# Side-chain swaps in a minibinder against a barstar domain-containing protein

The target is a barstar (barnase inhibitor) domain-containing protein from Burkholderiaceae.

Target sequence: MDDIRVIKDRAALDGTAYVELMGGPYARTCWNAGSLFFDEEVFGLLEAAIARQIPDYDHYAFNAVGMADWLAIVAELADTGRRLGNAAQRTDALDRLGFIFSGSRQAFVARLDASCAALAGVIAEVDAWTRDVRLRHDQVTILGM

Starting binder sequence: SEEEKEELYIEIKNKQFEILEFLHENPGNKSKAYEMAKDIVLELKIMKGNTKSIEAIEALDQLIKDMYKVIKYIQQ

All structures and binding effects here are computed estimates that await experimental confirmation.

## Trial 1: D66V

How does D66V, in the binder's third helix, affect binding?

Prediction: Binding is impaired. D66 hydrogen-bonds to both the backbone and side chain of target T16. Valine's side chain can make neither bond, which may explain why the variant cannot be placed reliably. The starting design remains the running best.

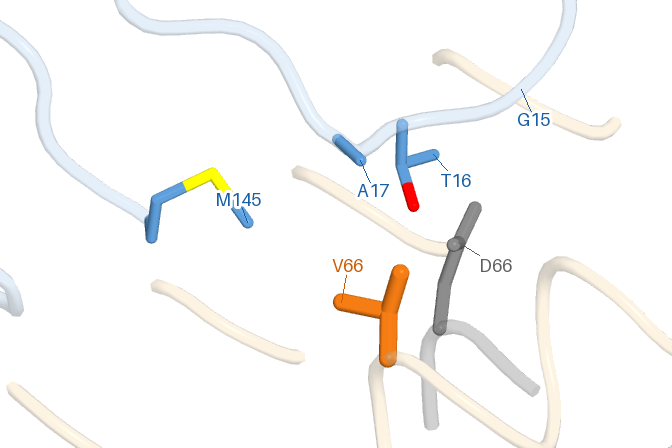
D66V beside target G15, T16, A17 and M145, with the old side chain gray, the new one orange and target residues blue. The close-ups each come from a single predicted structure, whose polar contacts are dashed; the text goes by what most predictions agree on, which may be fewer bonds.

## Trial 2: E6Y

In what direction, if any, does E6Y in the first helix move binding?

Prediction: It stays about level. Tyrosine trades a salt bridge with target R10 for a hydrogen bond, and lies against both R10 and target W31. Losses elsewhere may offset this: binder K13 leaves W31, and binder N14 loses its bond to the target's C30 backbone.

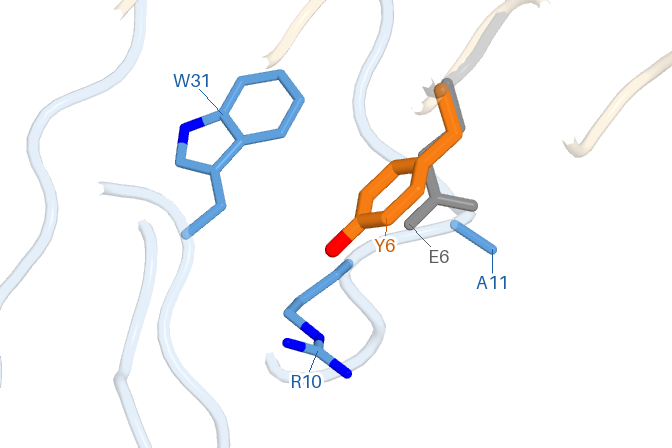
E6Y beside target R10, A11 and W31.

## Trial 3: E6L

True or false: the E6L variant binds less tightly than the running best.

Prediction: False; it binds more tightly. Leucine still rests against target R10, whose long side chain offers a nonpolar surface, but gives up the salt bridge. The bridge from binder K69 to target E40 also goes, so the contacts do not explain the gain. E6L is carried forward.

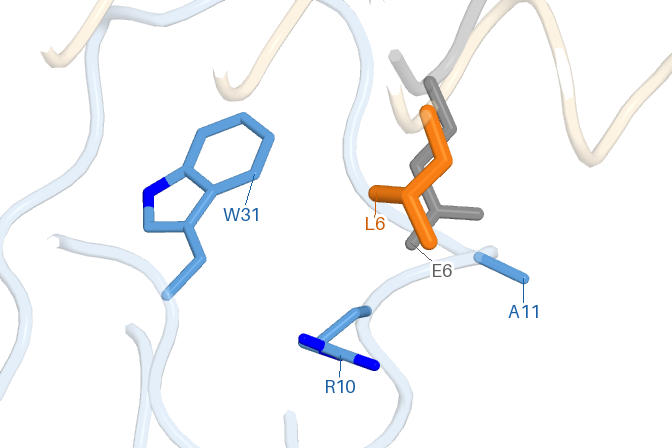
E6L with target R10, A11 and W31.

## Trial 4: Y9E and L20F

What happens to binding with Y9E and L20F, both in the first helix?

Prediction: It is essentially unchanged. E9 replaces a hydrogen bond to target D14 with one to the target's G15 backbone, and brings like charge near D14. Meanwhile F20 meets target M145, which leucine only grazes, and binder K5 gains a salt bridge with D14. These effects may cancel, and neither swap is kept.

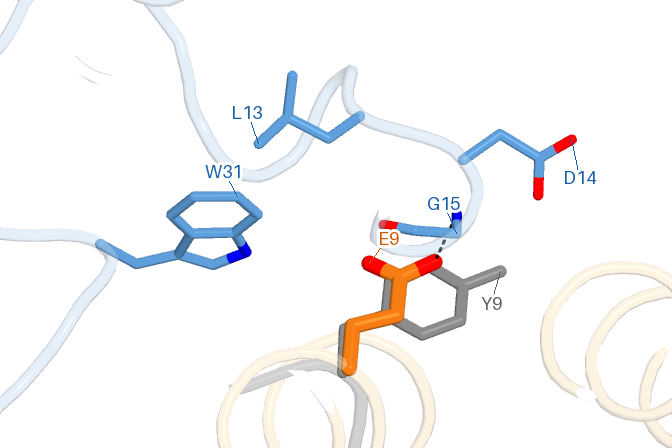
Y9E near target L13, D14, G15 and W31.

## Trial 5: Q62E

Which way, if at all, does Q62E in the third helix move binding?

Prediction: Downward. Both side chains sit against target D14 and are similar in size, but glutamate is negative. Repulsion from the aspartate is the likely cost.

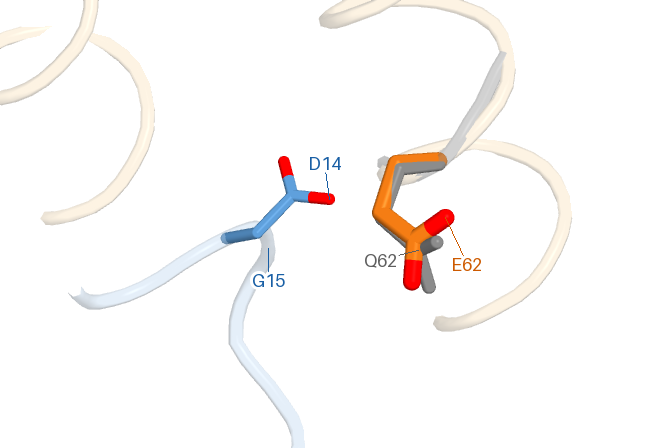
Q62E beside target D14 and G15.

## Trial 6: K13L and Q62M

True or false: K13L with Q62M binds less tightly than the running best.

Prediction: True, by a wide margin. In the first helix, K13 hydrogen-bonds to the target backbone at T16, Y18 and G144, which leucine cannot do. No dependable binding arrangement emerges. The lost bonds are a plausible cause, though M62, replacing a neighbour of target D14, may contribute.

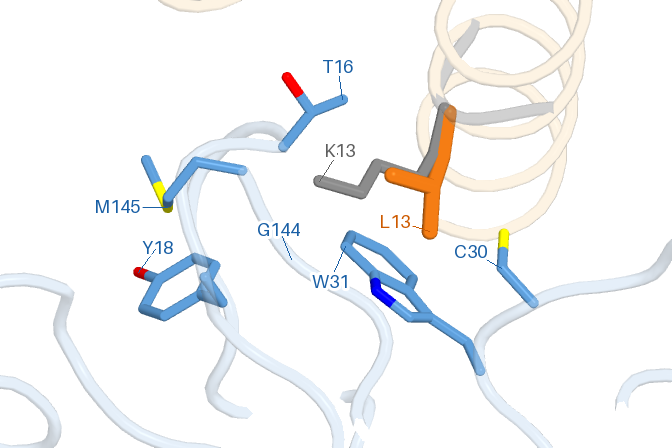
K13L laid onto the earlier design's pose, with target T16, Y18, C30, W31, G144 and M145.

## Trial 7: Y9R

How would you characterise binding after Y9R?

Prediction: Roughly unchanged. Arginine gives up tyrosine's hydrogen bond to target D14 and, despite its charge, forms no salt bridge there. It instead bonds to the target backbone at A11 and L13 and touches target G15 and W31, apparently an even exchange.

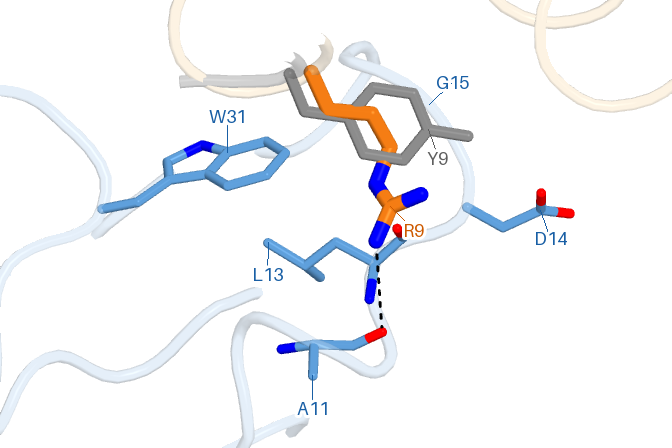
Y9R among target A11, L13, D14, G15 and W31.

## Trial 8: D66K

In what direction, if any, does D66K shift binding?

Prediction: Sharply downward. Aspartate accepts hydrogen bonds from target T16, whereas lysine is a longer, positively charged donor. That mismatch may be why the modelled complex becomes uncertain.

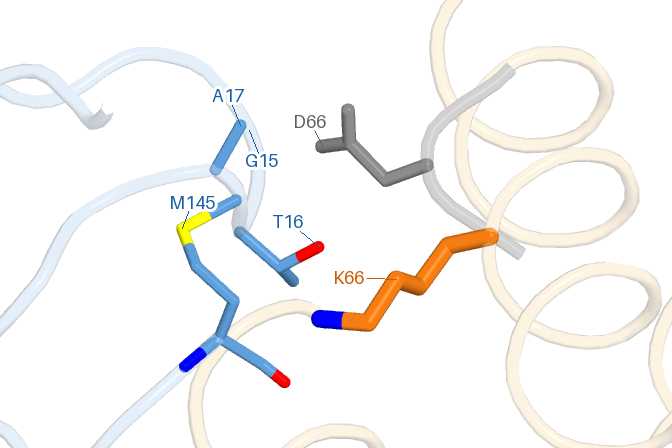
D66K near target G15, T16, A17 and M145.

## Trial 9: K13T

True or false: K13T loosens binding relative to the running best.

Prediction: True, it binds less tightly. Threonine still touches target T16 and C30, but loses target W31 and all of lysine's bonds to the target backbone, probably for lack of reach. New contacts from binder Q16, F17 and L20 to target M145 do not appear to compensate.

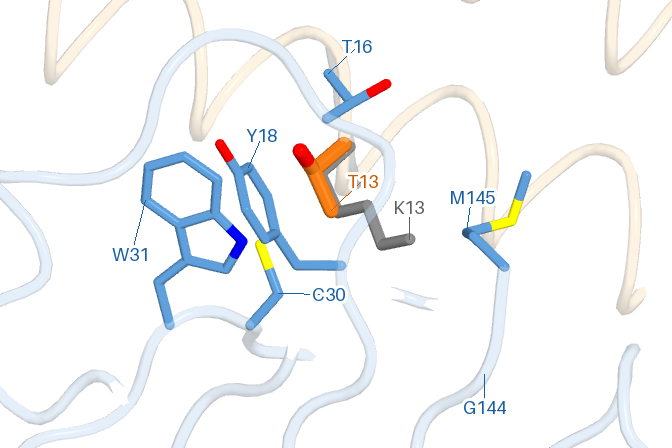
K13T among target T16, Y18, C30, W31, G144 and M145.

## Trial 10: Y73M

What does Y73M, late in the third helix, do to binding?

Prediction: It leaves binding much the same. Methionine lies against target Y60 as tyrosine does, suggesting that this contact needs no aromatic ring. The running best keeps Y73.

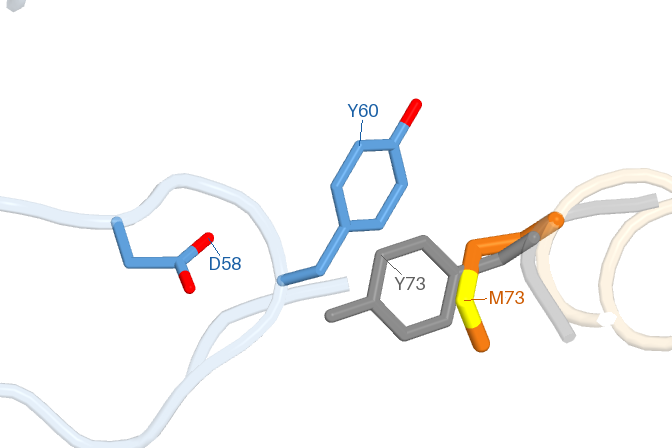
Y73M beside target D58 and Y60.

## Trial 11: Y9K and D66L

Where, if anywhere, do Y9K and D66L take binding?

Prediction: Far downward. The swaps replace hydrogen-bond partners of target D14 and T16, respectively, and the binder's placement becomes unreliable. Earlier results at position 66 cast suspicion on D66L, but this pair does not isolate it.

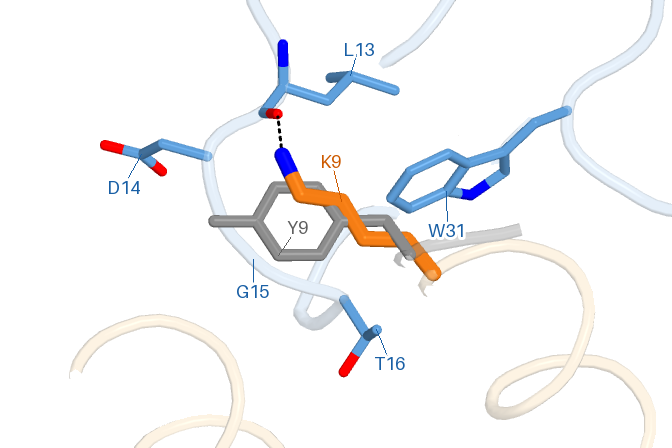
Y9K with target L13, D14, G15, T16 and W31.

## Trial 12: L63Y

True or false: L63Y, in the third helix, weakens binding.

Prediction: True, and greatly so. L63 only brushes target G15 and T16, yet with tyrosine there is no convincing fit. The larger ring may crowd this target loop or disturb the binder's own helices.

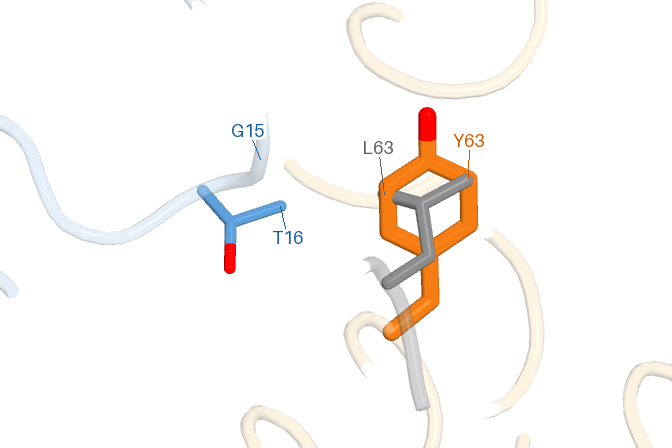
L63Y near target G15 and T16.

## Trial 13: I10Q and Q62E

How does binding fare with I10Q and Q62E?

Prediction: It is impaired. I10Q makes a nonpolar first-helix contact with target W31 polar, while Q62E again puts an acid at a position facing target D14. The resulting geometry is uncertain. Since Q62E is already unfavorable alone, the part played by I10Q is unknown.

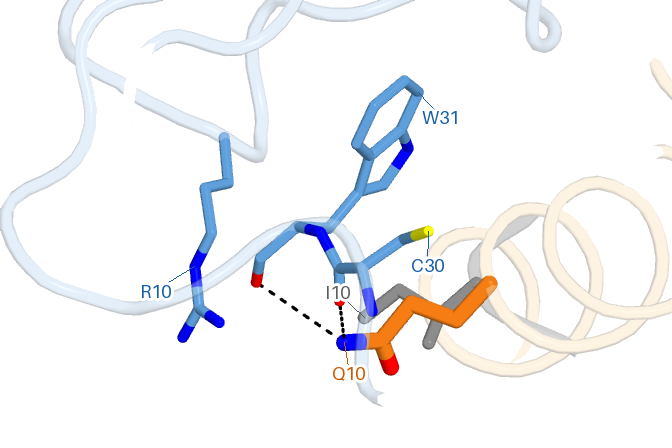
I10Q beside target R10, C30 and W31.

## Trial 14: N14E

Which way, if any, does N14E in the first helix push binding?

Prediction: Neither way, to any clear extent. Glutamate preserves the hydrogen bond to the target's C30 backbone and adds packing there, while binder F17 loses touch with target F62. The two changes may balance.

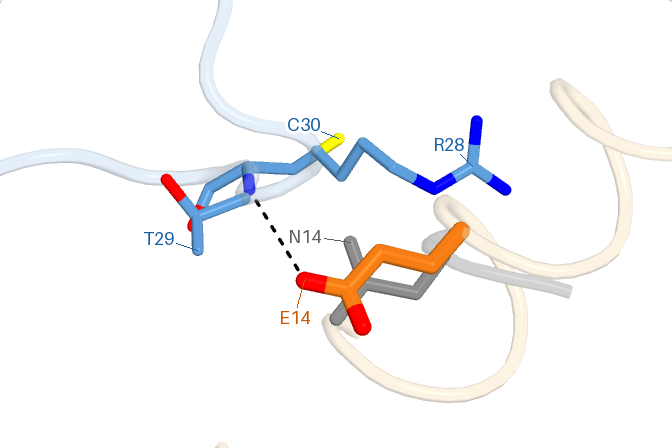
N14E with target R28, T29 and C30.

## Trial 15: N14Y

True or false: the N14Y variant binds less tightly than the running best.

Prediction: False; it binds far more tightly. Tyrosine retains the bond to the target's C30 backbone and spreads across target T29 and C30. Binder L6, L20 and E21 also gain contacts with target A11, F62 and Y26, respectively. The broad ring plausibly covers the loop better and helps seat the helix. N14Y joins E6L in the running best.

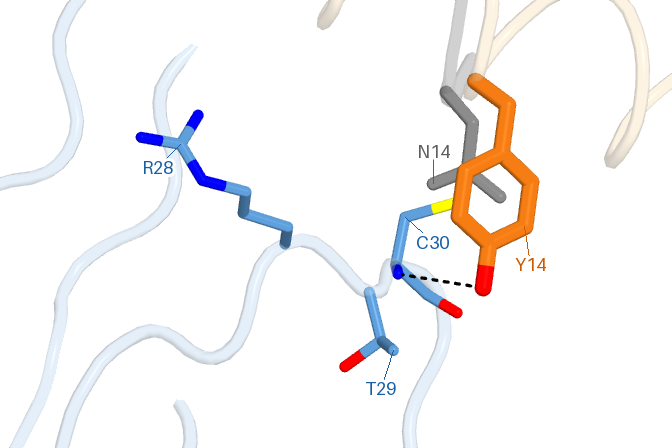
N14Y with target R28, T29 and C30.

## Trial 16: L20F

What is the binding outcome of L20F on its own?

Prediction: Binding is severely impaired. Phenylalanine exchanges leucine's contact with target F62 for target Y60 and M145. Target R28 also loses its packing with binder E21 and its salt bridge with binder E25, so accommodating the ring may unsettle this end of the helix.

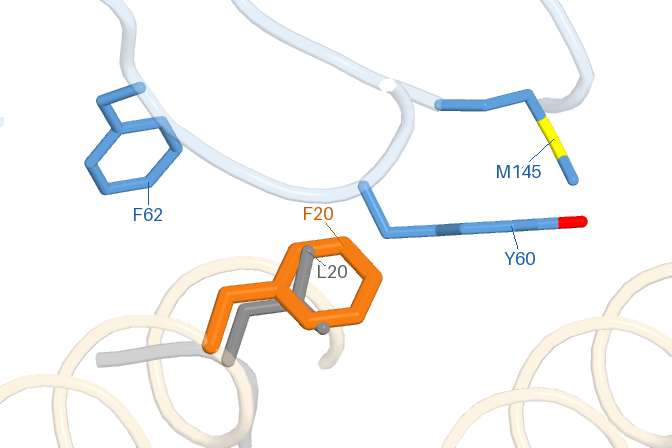
L20F beside target Y60, F62 and M145.

## Trial 17: E25D and D66L

In what direction, if any, do E25D and D66L move binding?

Prediction: Steeply downward. E25D shortens the first-helix acid that pairs with target R28, and D66L removes the group that bonds to target T16. No trustworthy complex results, as with every other replacement of D66, although the two swaps' effects cannot be separated.

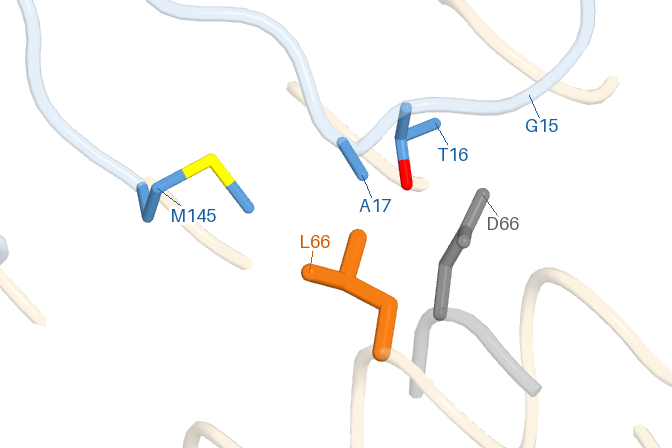
D66L near target G15, T16, A17 and M145.

## Trial 18: K69E

True or false: K69E, in the third helix, lowers affinity.

Prediction: True, by a large amount. K69 forms a salt bridge with target E40, while glutamate finds no lasting partner and is probably repelled. The binder shifts, and even its first helix suffers: L6 leaves target A11, and Y14 loses target T29 and its bond to target C30.

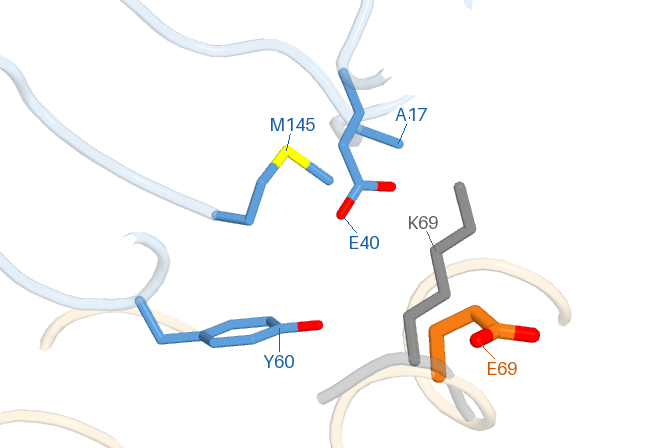
K69E among target A17, E40, Y60 and M145.

## Trial 19: L20F and L63A

How does binding respond to L20F together with L63A?

Prediction: It improves. F20 leaves target F62 for target Y60, A61 and M145, while A63 only grazes target T16. Binder Y9 and K13 gain bonds to the target backbone at G15 and G144, though binder Y14 and Q16 lose theirs to target C30 and T16.

L20F alone does badly on this same running best, so L63A makes the difference when F20 is present. The smaller side chain perhaps lets the binder settle in a way that suits the ring, but L63A alone is untested. Both swaps are kept.

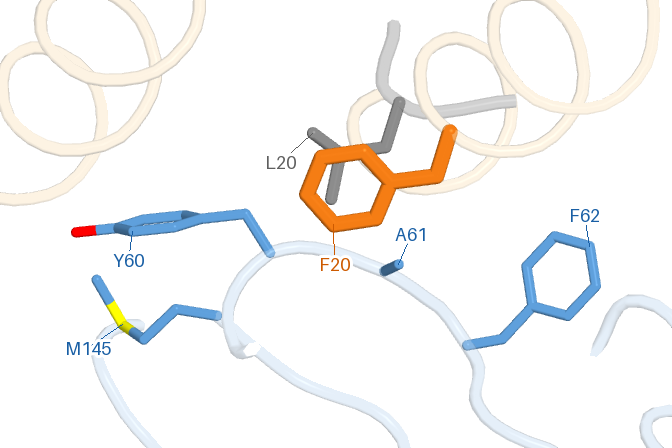
L20F beside target Y60, A61, F62 and M145.

## The design with E6L, N14Y, L20F and L63A

This combination is the overall best. It is predicted to bind far better than the starting design, with a confidently modelled interface.

Final sequence: SEEEKLELYIEIKYKQFEIFEFLHENPGNKSKAYEMAKDIVLELKIMKGNTKSIEAIEALDQAIKDMYKVIKYIQQ

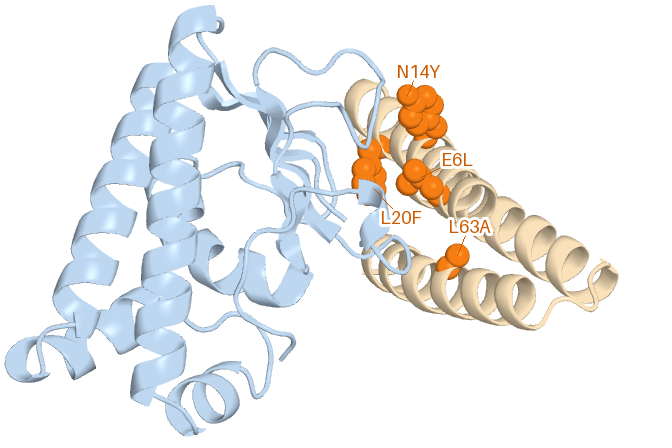
The whole final complex, with the target pale blue, the binder pale orange and side chains that differ from the start as orange spheres.

## What this target wants from a binder

The predictions favor precise polar anchors: binder K13 reaching the target backbone at T16 and G144, binder D66 accepting hydrogen bonds around target T16, and a positive binder K69 opposite target E40.

Around these, they favor nonpolar and aromatic packing along the first helix. L6 meets target R10 and W31, Y14 covers target T29 and C30, and F20 meets target Y60, A61 and M145, bringing a gain only alongside the small A63. Binder F17 and E21 also sit in the interface but are never varied. Binder positions 9 and 73 tolerate some change.

The predictions argue against hydrophobic or positive replacements for binder D66, shorter uncharged side chains at 13, acids at 62 or 69 facing the target's own acids, and a bulky ring at 63.